User: The binder covers a mostly helical surface near the C-terminal end of an outer membrane lipoprotein BamD-like domain-containing protein from unclassified Elusimicrobiota.

The target sequence is: MKKLIVLVLIFGGLWSYASRRFNFSDILAYAKKHQSSSWAPKVVYSVGLVYYQRAEYAKSQEAFTQLLTDYPTGQYTPKALLRLSEVAEETRDFEAARTALSRFFEEYPDHPDIQLAQKRYELVRNH

The starting nanobody is: QVQLQESGGGLVQPGGSLRLSCAASGSISDGDIVGWYRQAPGKQREPVAISLDSGHPSYAEPVKGRFTISRDNAQNKVYLQMNSLKPEDTAVYYCWLLQPGSSSPSWGQGTQVTVSS

A model of the two together, with the target as the first chain:
């Protein structure tokens, strides 16, 4: 009993330490190195989502910014613009939020999420 | 759904000017997002100018400094002033409007602009 409890606490502690040390910067760098590959934009988008779900908004914003810089067009680009606007609001980068939404309206005027983009714009327009 | 009708297109020589007008069938307010798009033959539709509210215009790089979007909410009109026109500006120009609470944007029918000697 005591040995099992101690092993569980040590394993949980090591896992917690390792998981907090893990960052996706190597994965983002690898995706950038393989920028022309069809899988790379999906990986960068997924990393941005994982950071967002972990409430690591500054790192999430960096990942979505990398996606938009490296893939000015593509299937993930409009989704990333919406995500970037949400994340930039959380980091109080309201200019970045408005810029992402302005680009969404310009480039994707018929996108099914256009109403969502407008609702996001109303939240950040006066900052 | 608000309906949009463009006018003011035509044939103009390089270096000339045109003013496009977009008449809306309903009210235009400061909260509406308005824009101009264009489509050249064999090309995809591209943005020209967008106004997120009455004070914040944005322009595509090829037209910066030459084109100006404006609106007259009292007359329910949106304008595109096009100066220093180039043959590359030849396209059908479309007006676009997104109102708060609307499920989809409104598009105009388009007006032809031809810049040629």
């Amino acid at each position: 009993m005591k040995k099992l409890i101690v092993l569980v606490l040590i394993f949980g502690g090591l896992w917690s330490y390792a998981s907090r040390r893990f960052n996706f910067s190597d994965i983002l760098a690898y995706a950038k190195k393989h920028q022309s590959s069809s899988w790379a934009p999906k990986v960068v988008y997924s990393v941005g989502l994982v950071y967002y779900q972990r409430a690591e908004y500054a790192k999430s914003q960096e990942a979505f910014t990398q996606l938009l810089t490296d893939y000015p067009t593509g299937q993930y680009t409009p989704k990333a613009l919406l995500r970037l606007s949400e994340v930039a609001e959380e980091t109080r980068d309201f200019e970045a939020a408005r810029t992402a939404l302005s680009r969404f309206f310009e480039e994707y005027p018929d996108h099914p999420d256009i109403q969502l983009a407008q609702k996001r714009y109303e939240l950040v327009r006066n900052h | 759904q608000v309906q949009l009708q463009e006018s003011g297109g035509g044939l103009v020589q390089p270096g000339g000017s045109l003013r496009l007008s977009c008449a809306a069938s309903g009210s235009i307010s400061d909260g509406d997002i308005v824009g101009w798009y264009r489509q050249a033959p064999g090309k995809q539709r591209e943005p020209v100018a967008i106004s997120l509210d009455s004070g914040h215009p944005s322009y595509a790089e090829p037209v910066k400094g030459r084109f100006t979007i404006s609106r007259d909410n009292a007359q329910n009109k949106v304008y595109l002033q096009m100066n220093s026109l180039k043959p590359e500006d030849t396209a059908v120009y479309y007006c676009w409007l997104l109102q708060p609470g609307s499920s989809s944007p409104s598009w105009g029918q388009g007006t032809q602009v031809t810049v040629s000697s």

What meets that surface?

Reply: Every structure and outcome here is a prediction from modelled complexes, with nothing measured. Numbering is sequential along each chain, rather than by an antibody scheme. The nanobody's I33, I50, L52, W96 and L98 gather around target F105, while its framework residues Y37 and W107 rest against target P109.

User: What does the nanobody mutation pair S58T/S102V do?

Reply: It is predicted to be beneficial and becomes the parent sequence. In CDR2, threonine keeps serine's hydrogen bond to target E106. In CDR3, residue 102 goes from grazing target Q115 to hydrogen-bonding it through the backbone. Binder P100 also settles against target Q118, though I50 leaves target F105. Neither mutation can be credited alone.

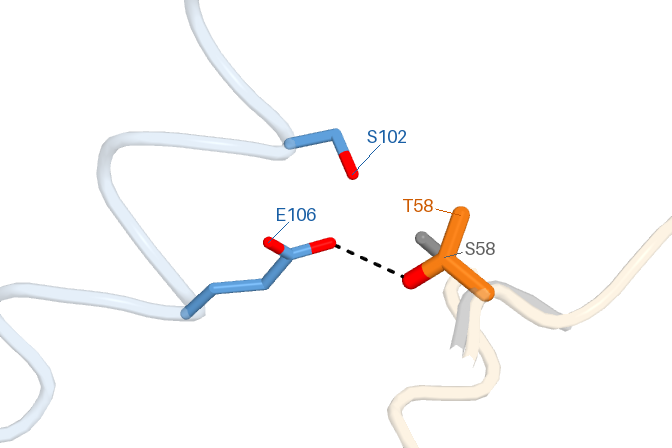
S58T is shown with target S102 and E106, with the old side chain gray, the new one orange and target residues blue. Here and below, any dashes link polar atoms that lie close in one sampled model; the text counts only contacts that most of the models share.

User: And V102Q/P105F, in CDR3?

Reply: Predicted affinity is far lower, so the parent sequence stays. V102 had the backbone bond to target Q115, and P105 skimmed target P109, D110 and I114. No reliable pose emerges to explain the loss.

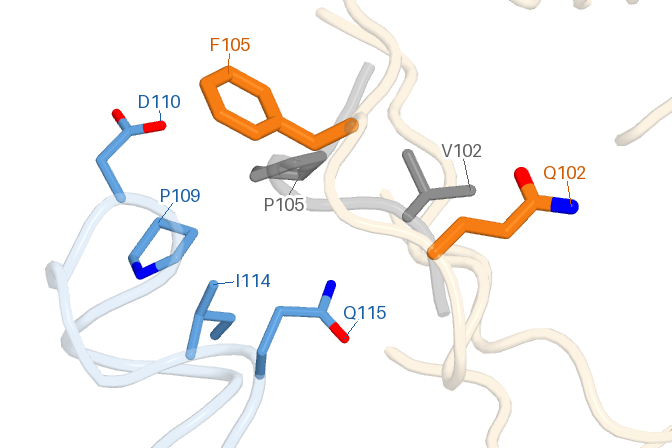
V102Q/P105F is overlaid on the parent pose near target P109, D110, I114 and Q115.

User: How does T58D/Q99H/G101Y fare?

Reply: It is predicted to be strongly deleterious, with no dependable pose. Aspartate replaces the hydrogen-bond partner of target E106 and may repel that acid. However, CDR3 also gains two rings beside target Q115 and Q118, so the cause is uncertain.

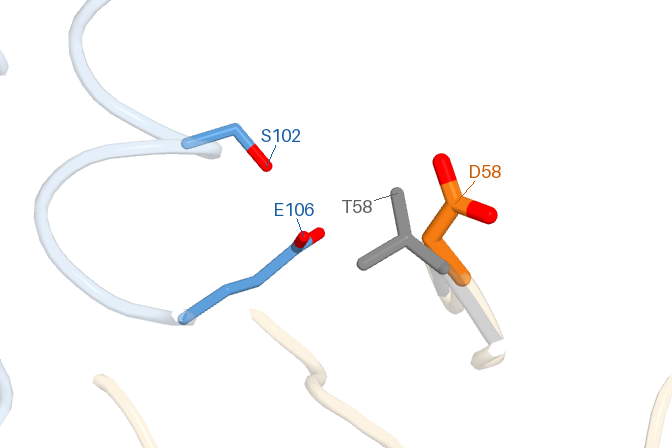
T58D is overlaid on the parent pose beside target S102 and E106.

User: What about H56R, in CDR2?

Reply: It is predicted to be neutral and is not kept. Histidine has no stable contact here. Arginine hydrogen-bonds to the backbone of target R125 but approaches the positive target R98, so the effects may cancel.

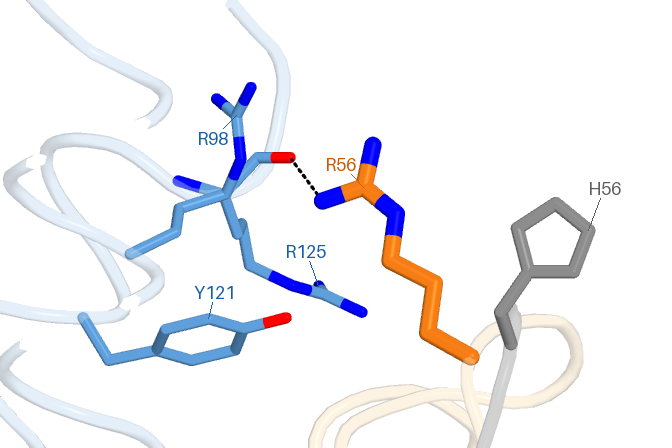
H56R is shown with target R98, Y121 and R125.

User: What comes of G31S/S103T/P105V?

Reply: The modelled interaction gets weaker. Residue 31, in CDR1, and residue 103 still only brush the target. V105 sits more firmly against target I114, but binder W96 loses a hydrogen bond to the backbone of target P109, which may outweigh that gain.

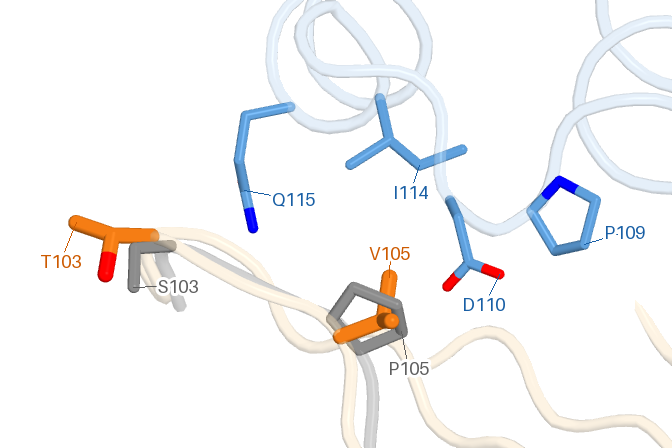
S103T and P105V are shown with target P109, D110, I114 and Q115.

User: And I50F/T58Y/P100V?

Reply: The predicted effect is strongly negative, and the pose is unresolved. Binder I50 and T58 both met target E106, where two aromatic rings may be too bulky. The proline lying against target Q118 is also replaced.

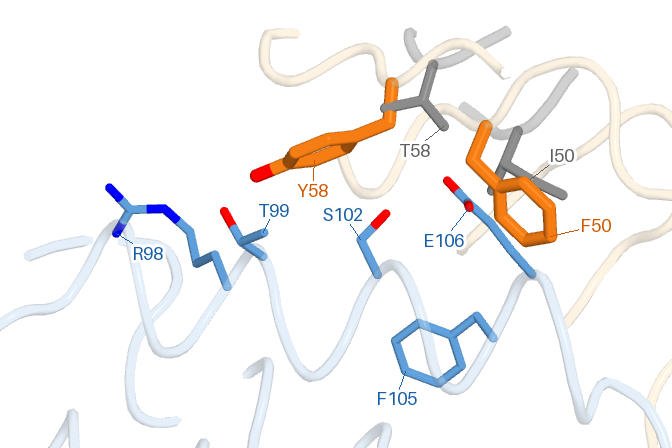
I50F and T58Y are shown with target R98, T99, S102, F105 and E106.

User: What does L52G do in CDR2?

Reply: It is predicted to be very harmful. Leucine nestles among target S102, F105 and Y121, whereas glycine only grazes Y121, and binder D53 loses its hydrogen bond to that tyrosine. New CDR1 contacts fail to compensate, suggesting that leucine's hydrophobic packing matters.

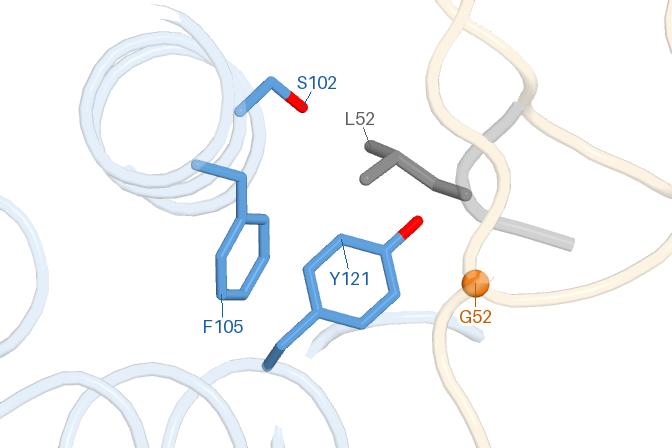
L52G is shown with target S102, F105 and Y121.

User: And S103K?

Reply: It is predicted to be harmless but no better, so the parent sequence stands. Lysine, like serine, hardly reaches target I114 and Q115. A new backbone bond from binder D30 to target R125 brings no evident benefit.

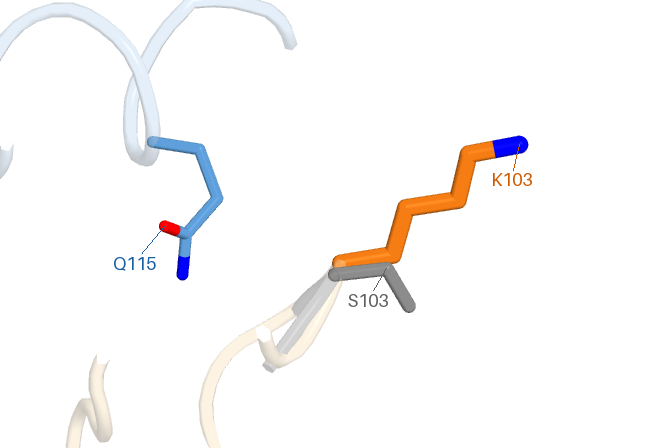
S103K is shown beside target Q115.

User: What about P57T, in CDR2?

Reply: Predicted affinity is higher, and this design becomes the parent sequence. Neither residue makes a lasting target contact, yet binder Q99 and G101 gain backbone hydrogen bonds to target Q115. Removing the rigid proline may let the nanobody seat differently, though the local contacts cannot establish that.

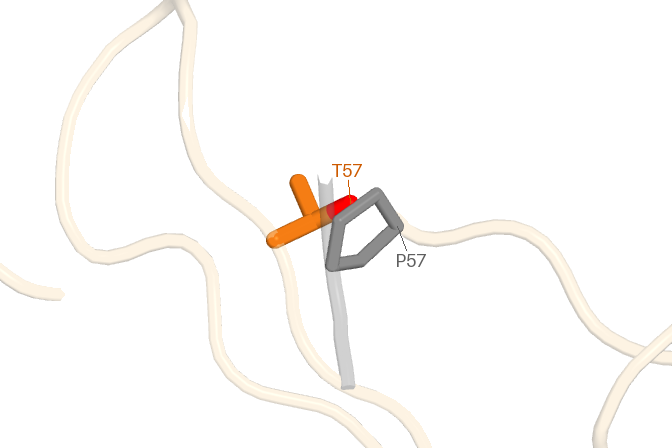
P57T is shown with no target residue close enough to draw.

User: How does L52I/L98T/S103F do?

Reply: The modelled interaction gets much weaker, and no credible pose remains. Both leucines pressed against target F105, with L98 also reaching I114 and Q118. Beta-branched replacements may fit poorly, but their effects cannot be separated from that of F103.

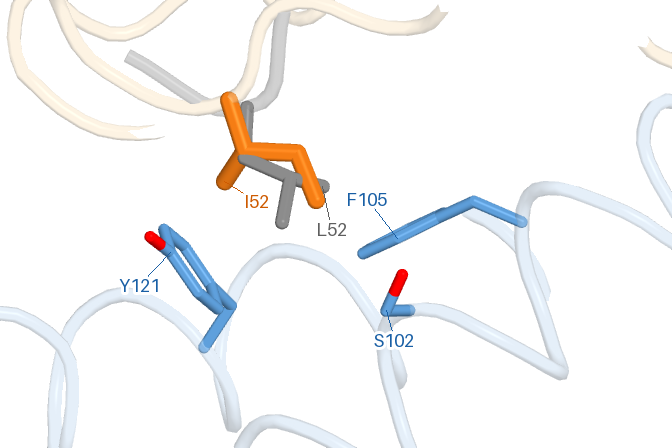
L52I is overlaid on the parent pose among target S102, F105 and Y121.

User: And L52P/P105F?

Reply: This pair is predicted to be highly deleterious. The nanobody moves to another site, with P52 meeting target W39 and K42, and binder F105 meeting target F22, F24 and V50. Losing leucine's original packing may contribute.

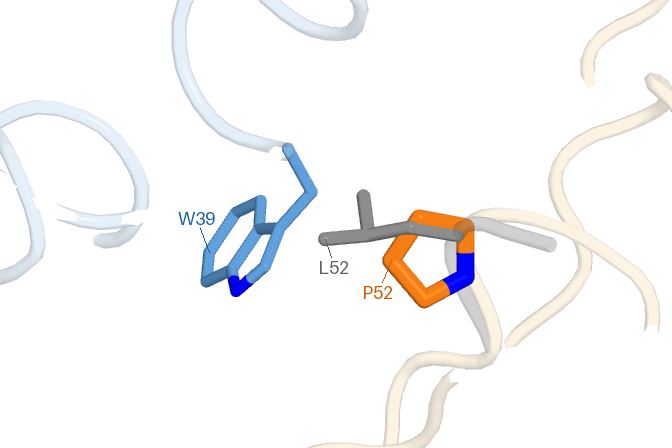
L52P is shown near target W39, with the parent binder overlaid on the new pose.

User: What does P105A do?

Reply: Predicted affinity is about the same, and the mutation is not adopted. Proline only skims target P109, D110 and I114, and alanine just P109, so the proline ring seems dispensable.

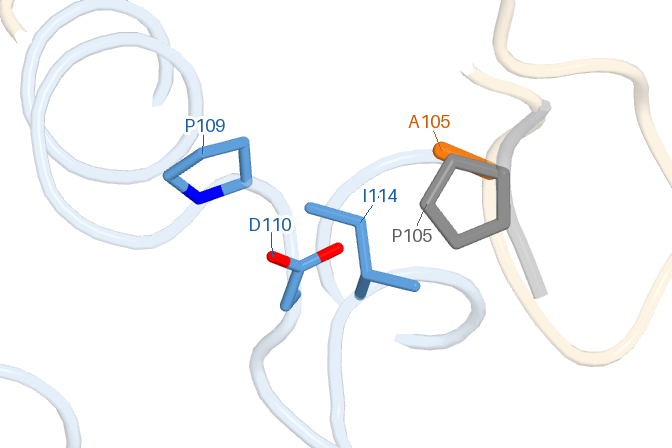
P105A is shown with target P109, D110 and I114.

User: What about D53Q/G101T?

Reply: The predicted effect is negative. In CDR2, residue 53 trades its hydrogen bond to target Y121 for packing and a hydrogen bond with target R125. Residue 101 loses its backbone bond to target Q115, perhaps because threonine cannot adopt glycine's conformation. Either could be responsible.

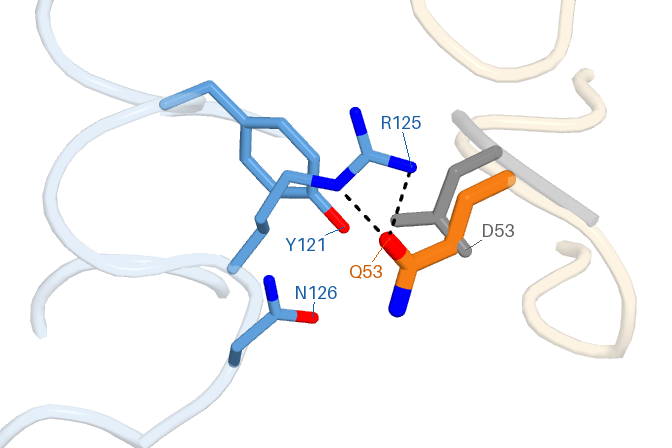
D53Q is shown with target Y121, R125 and N126.

User: And D32Y/P100T?

Reply: Predicted affinity drops sharply. Y32, in CDR1, gives up aspartate's faint contact with target Q118, and T100 no longer rests firmly against it. Binder L98, Q99 and G101 lose their backbone bonds to target Q118 and Q115, suggesting that the proline may help shape CDR3.

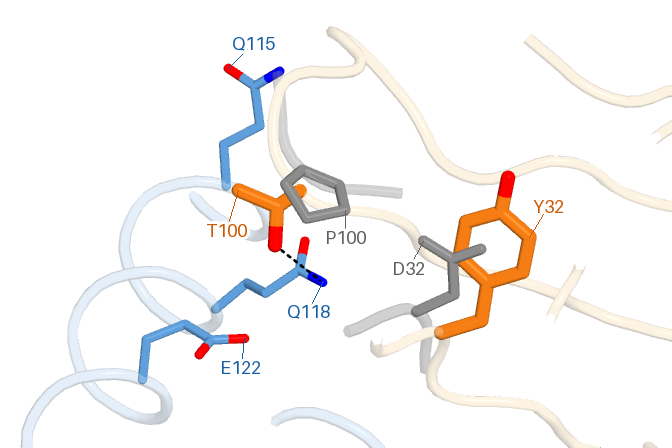
D32Y/P100T is shown with target Q115, Q118 and E122.

User: How does G31D/I50V/G101L turn out?

Reply: It is predicted to be very harmful and gives no trustworthy pose. Binder G31 and G101 made backbone bonds to target Q118 and Q115, respectively, and I50 lay against target E106. Leucine might crowd CDR3, but no single cause is isolated.

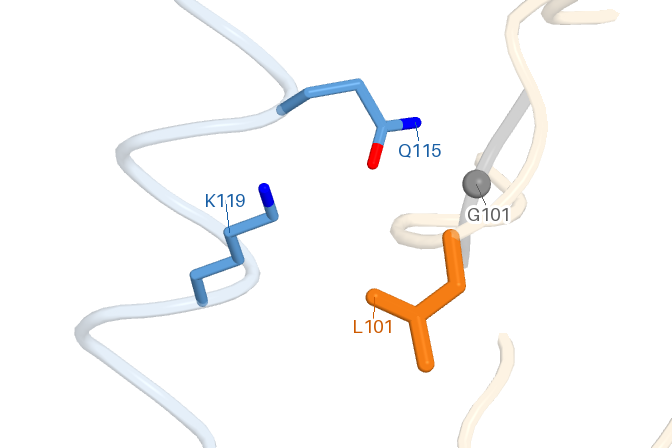
G101L is overlaid on the parent pose near target Q115 and K119.

User: And I50D/P100G?

Reply: The modelled interaction is far weaker, with the pose undetermined. Aspartate would put a negative charge beside target E106, while glycine removes the ring against target Q118 and may loosen CDR3.

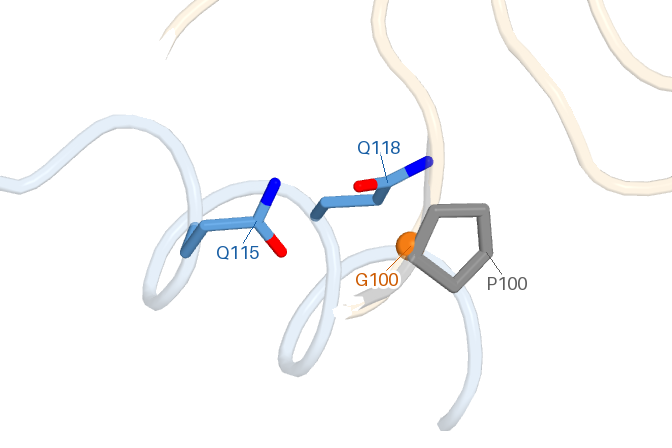
P100G is overlaid on the parent pose near target Q115 and Q118.

User: What does H56Y do?

Reply: It is predicted to be neutral, leaving the parent sequence unchanged. Histidine hydrogen-bonds to target Y121 in this parent. Tyrosine instead leans on target R98, and binder T58 gains a hydrogen bond to target S102, apparently an even exchange.

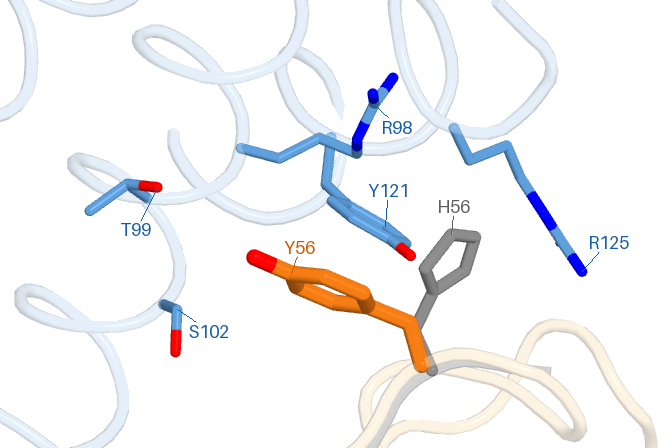
H56Y is shown with target R98, T99, S102, Y121 and R125.

User: And G31Y/G55E/H56R?

Reply: It is predicted to be helpful and becomes the parent sequence. Y31 keeps the backbone bond to target Q118 and adds packing against target R125. R56 retains the bond to target Y121, adds one to the R125 backbone, and lies against target R98 despite their like charges. Residue 55 still has no steady contact. H56R alone was neutral in an earlier parent, so the gain may depend on the other mutations or the changed background.

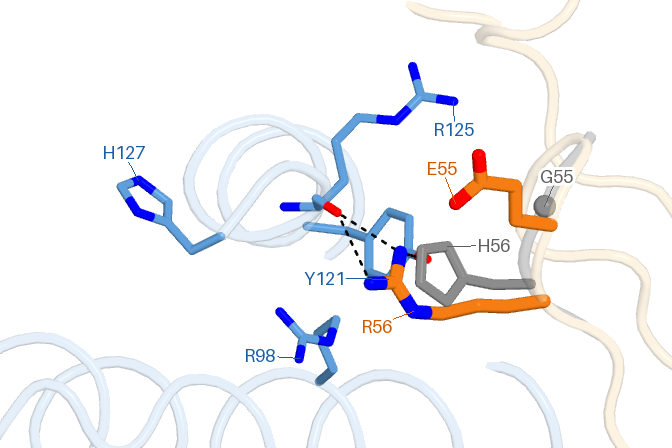
G55E and H56R are shown with target R98, Y121, R125 and H127.

User: Which design is best overall?

Reply: That last one, carrying G31Y/G55E/H56R/P57T/S58T/S102V. Its predicted affinity is far higher than the starting nanobody's, and its interface is modelled with confidence.

Its sequence is: QVQLQESGGGLVQPGGSLRLSCAASGSISDYDIVGWYRQAPGKQREPVAISLDSERTTYAEPVKGRFTISRDNAQNKVYLQMNSLKPEDTAVYYCWLLQPGVSSPSWGQGTQVTVSS

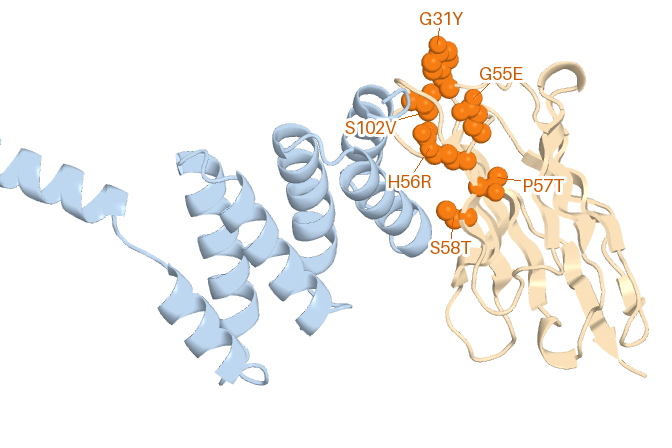
The whole final complex shows the target in pale blue, the binder in pale orange and the side chains that differ from the start as orange spheres.

User: What does this target want from a binder?

Reply: The predictions favor hydrophobic side chains around target F105, supplied by binder I33, L52, W96 and L98, with the clearest evidence for L52. Framework Y37 and W107 cover target P109, and binder R45 pairs with target D110, though these binder positions were never varied.

At the polar edges, they favor a small hydroxyl residue at binder 58 for target E106, and D53 for target Y121. CDR3 does best with P100 and G101 retained and its backbone bonded to target Q115 and Q118. Threonine is preferred to proline at binder 57, and Y31, E55 and R56 are favored as a set.

They argue against removing the side chain of L52. Less certainly, since these mutations came in combinations, they disfavor acids or bulky rings beside target E106 and replacements for binder P100 or G101.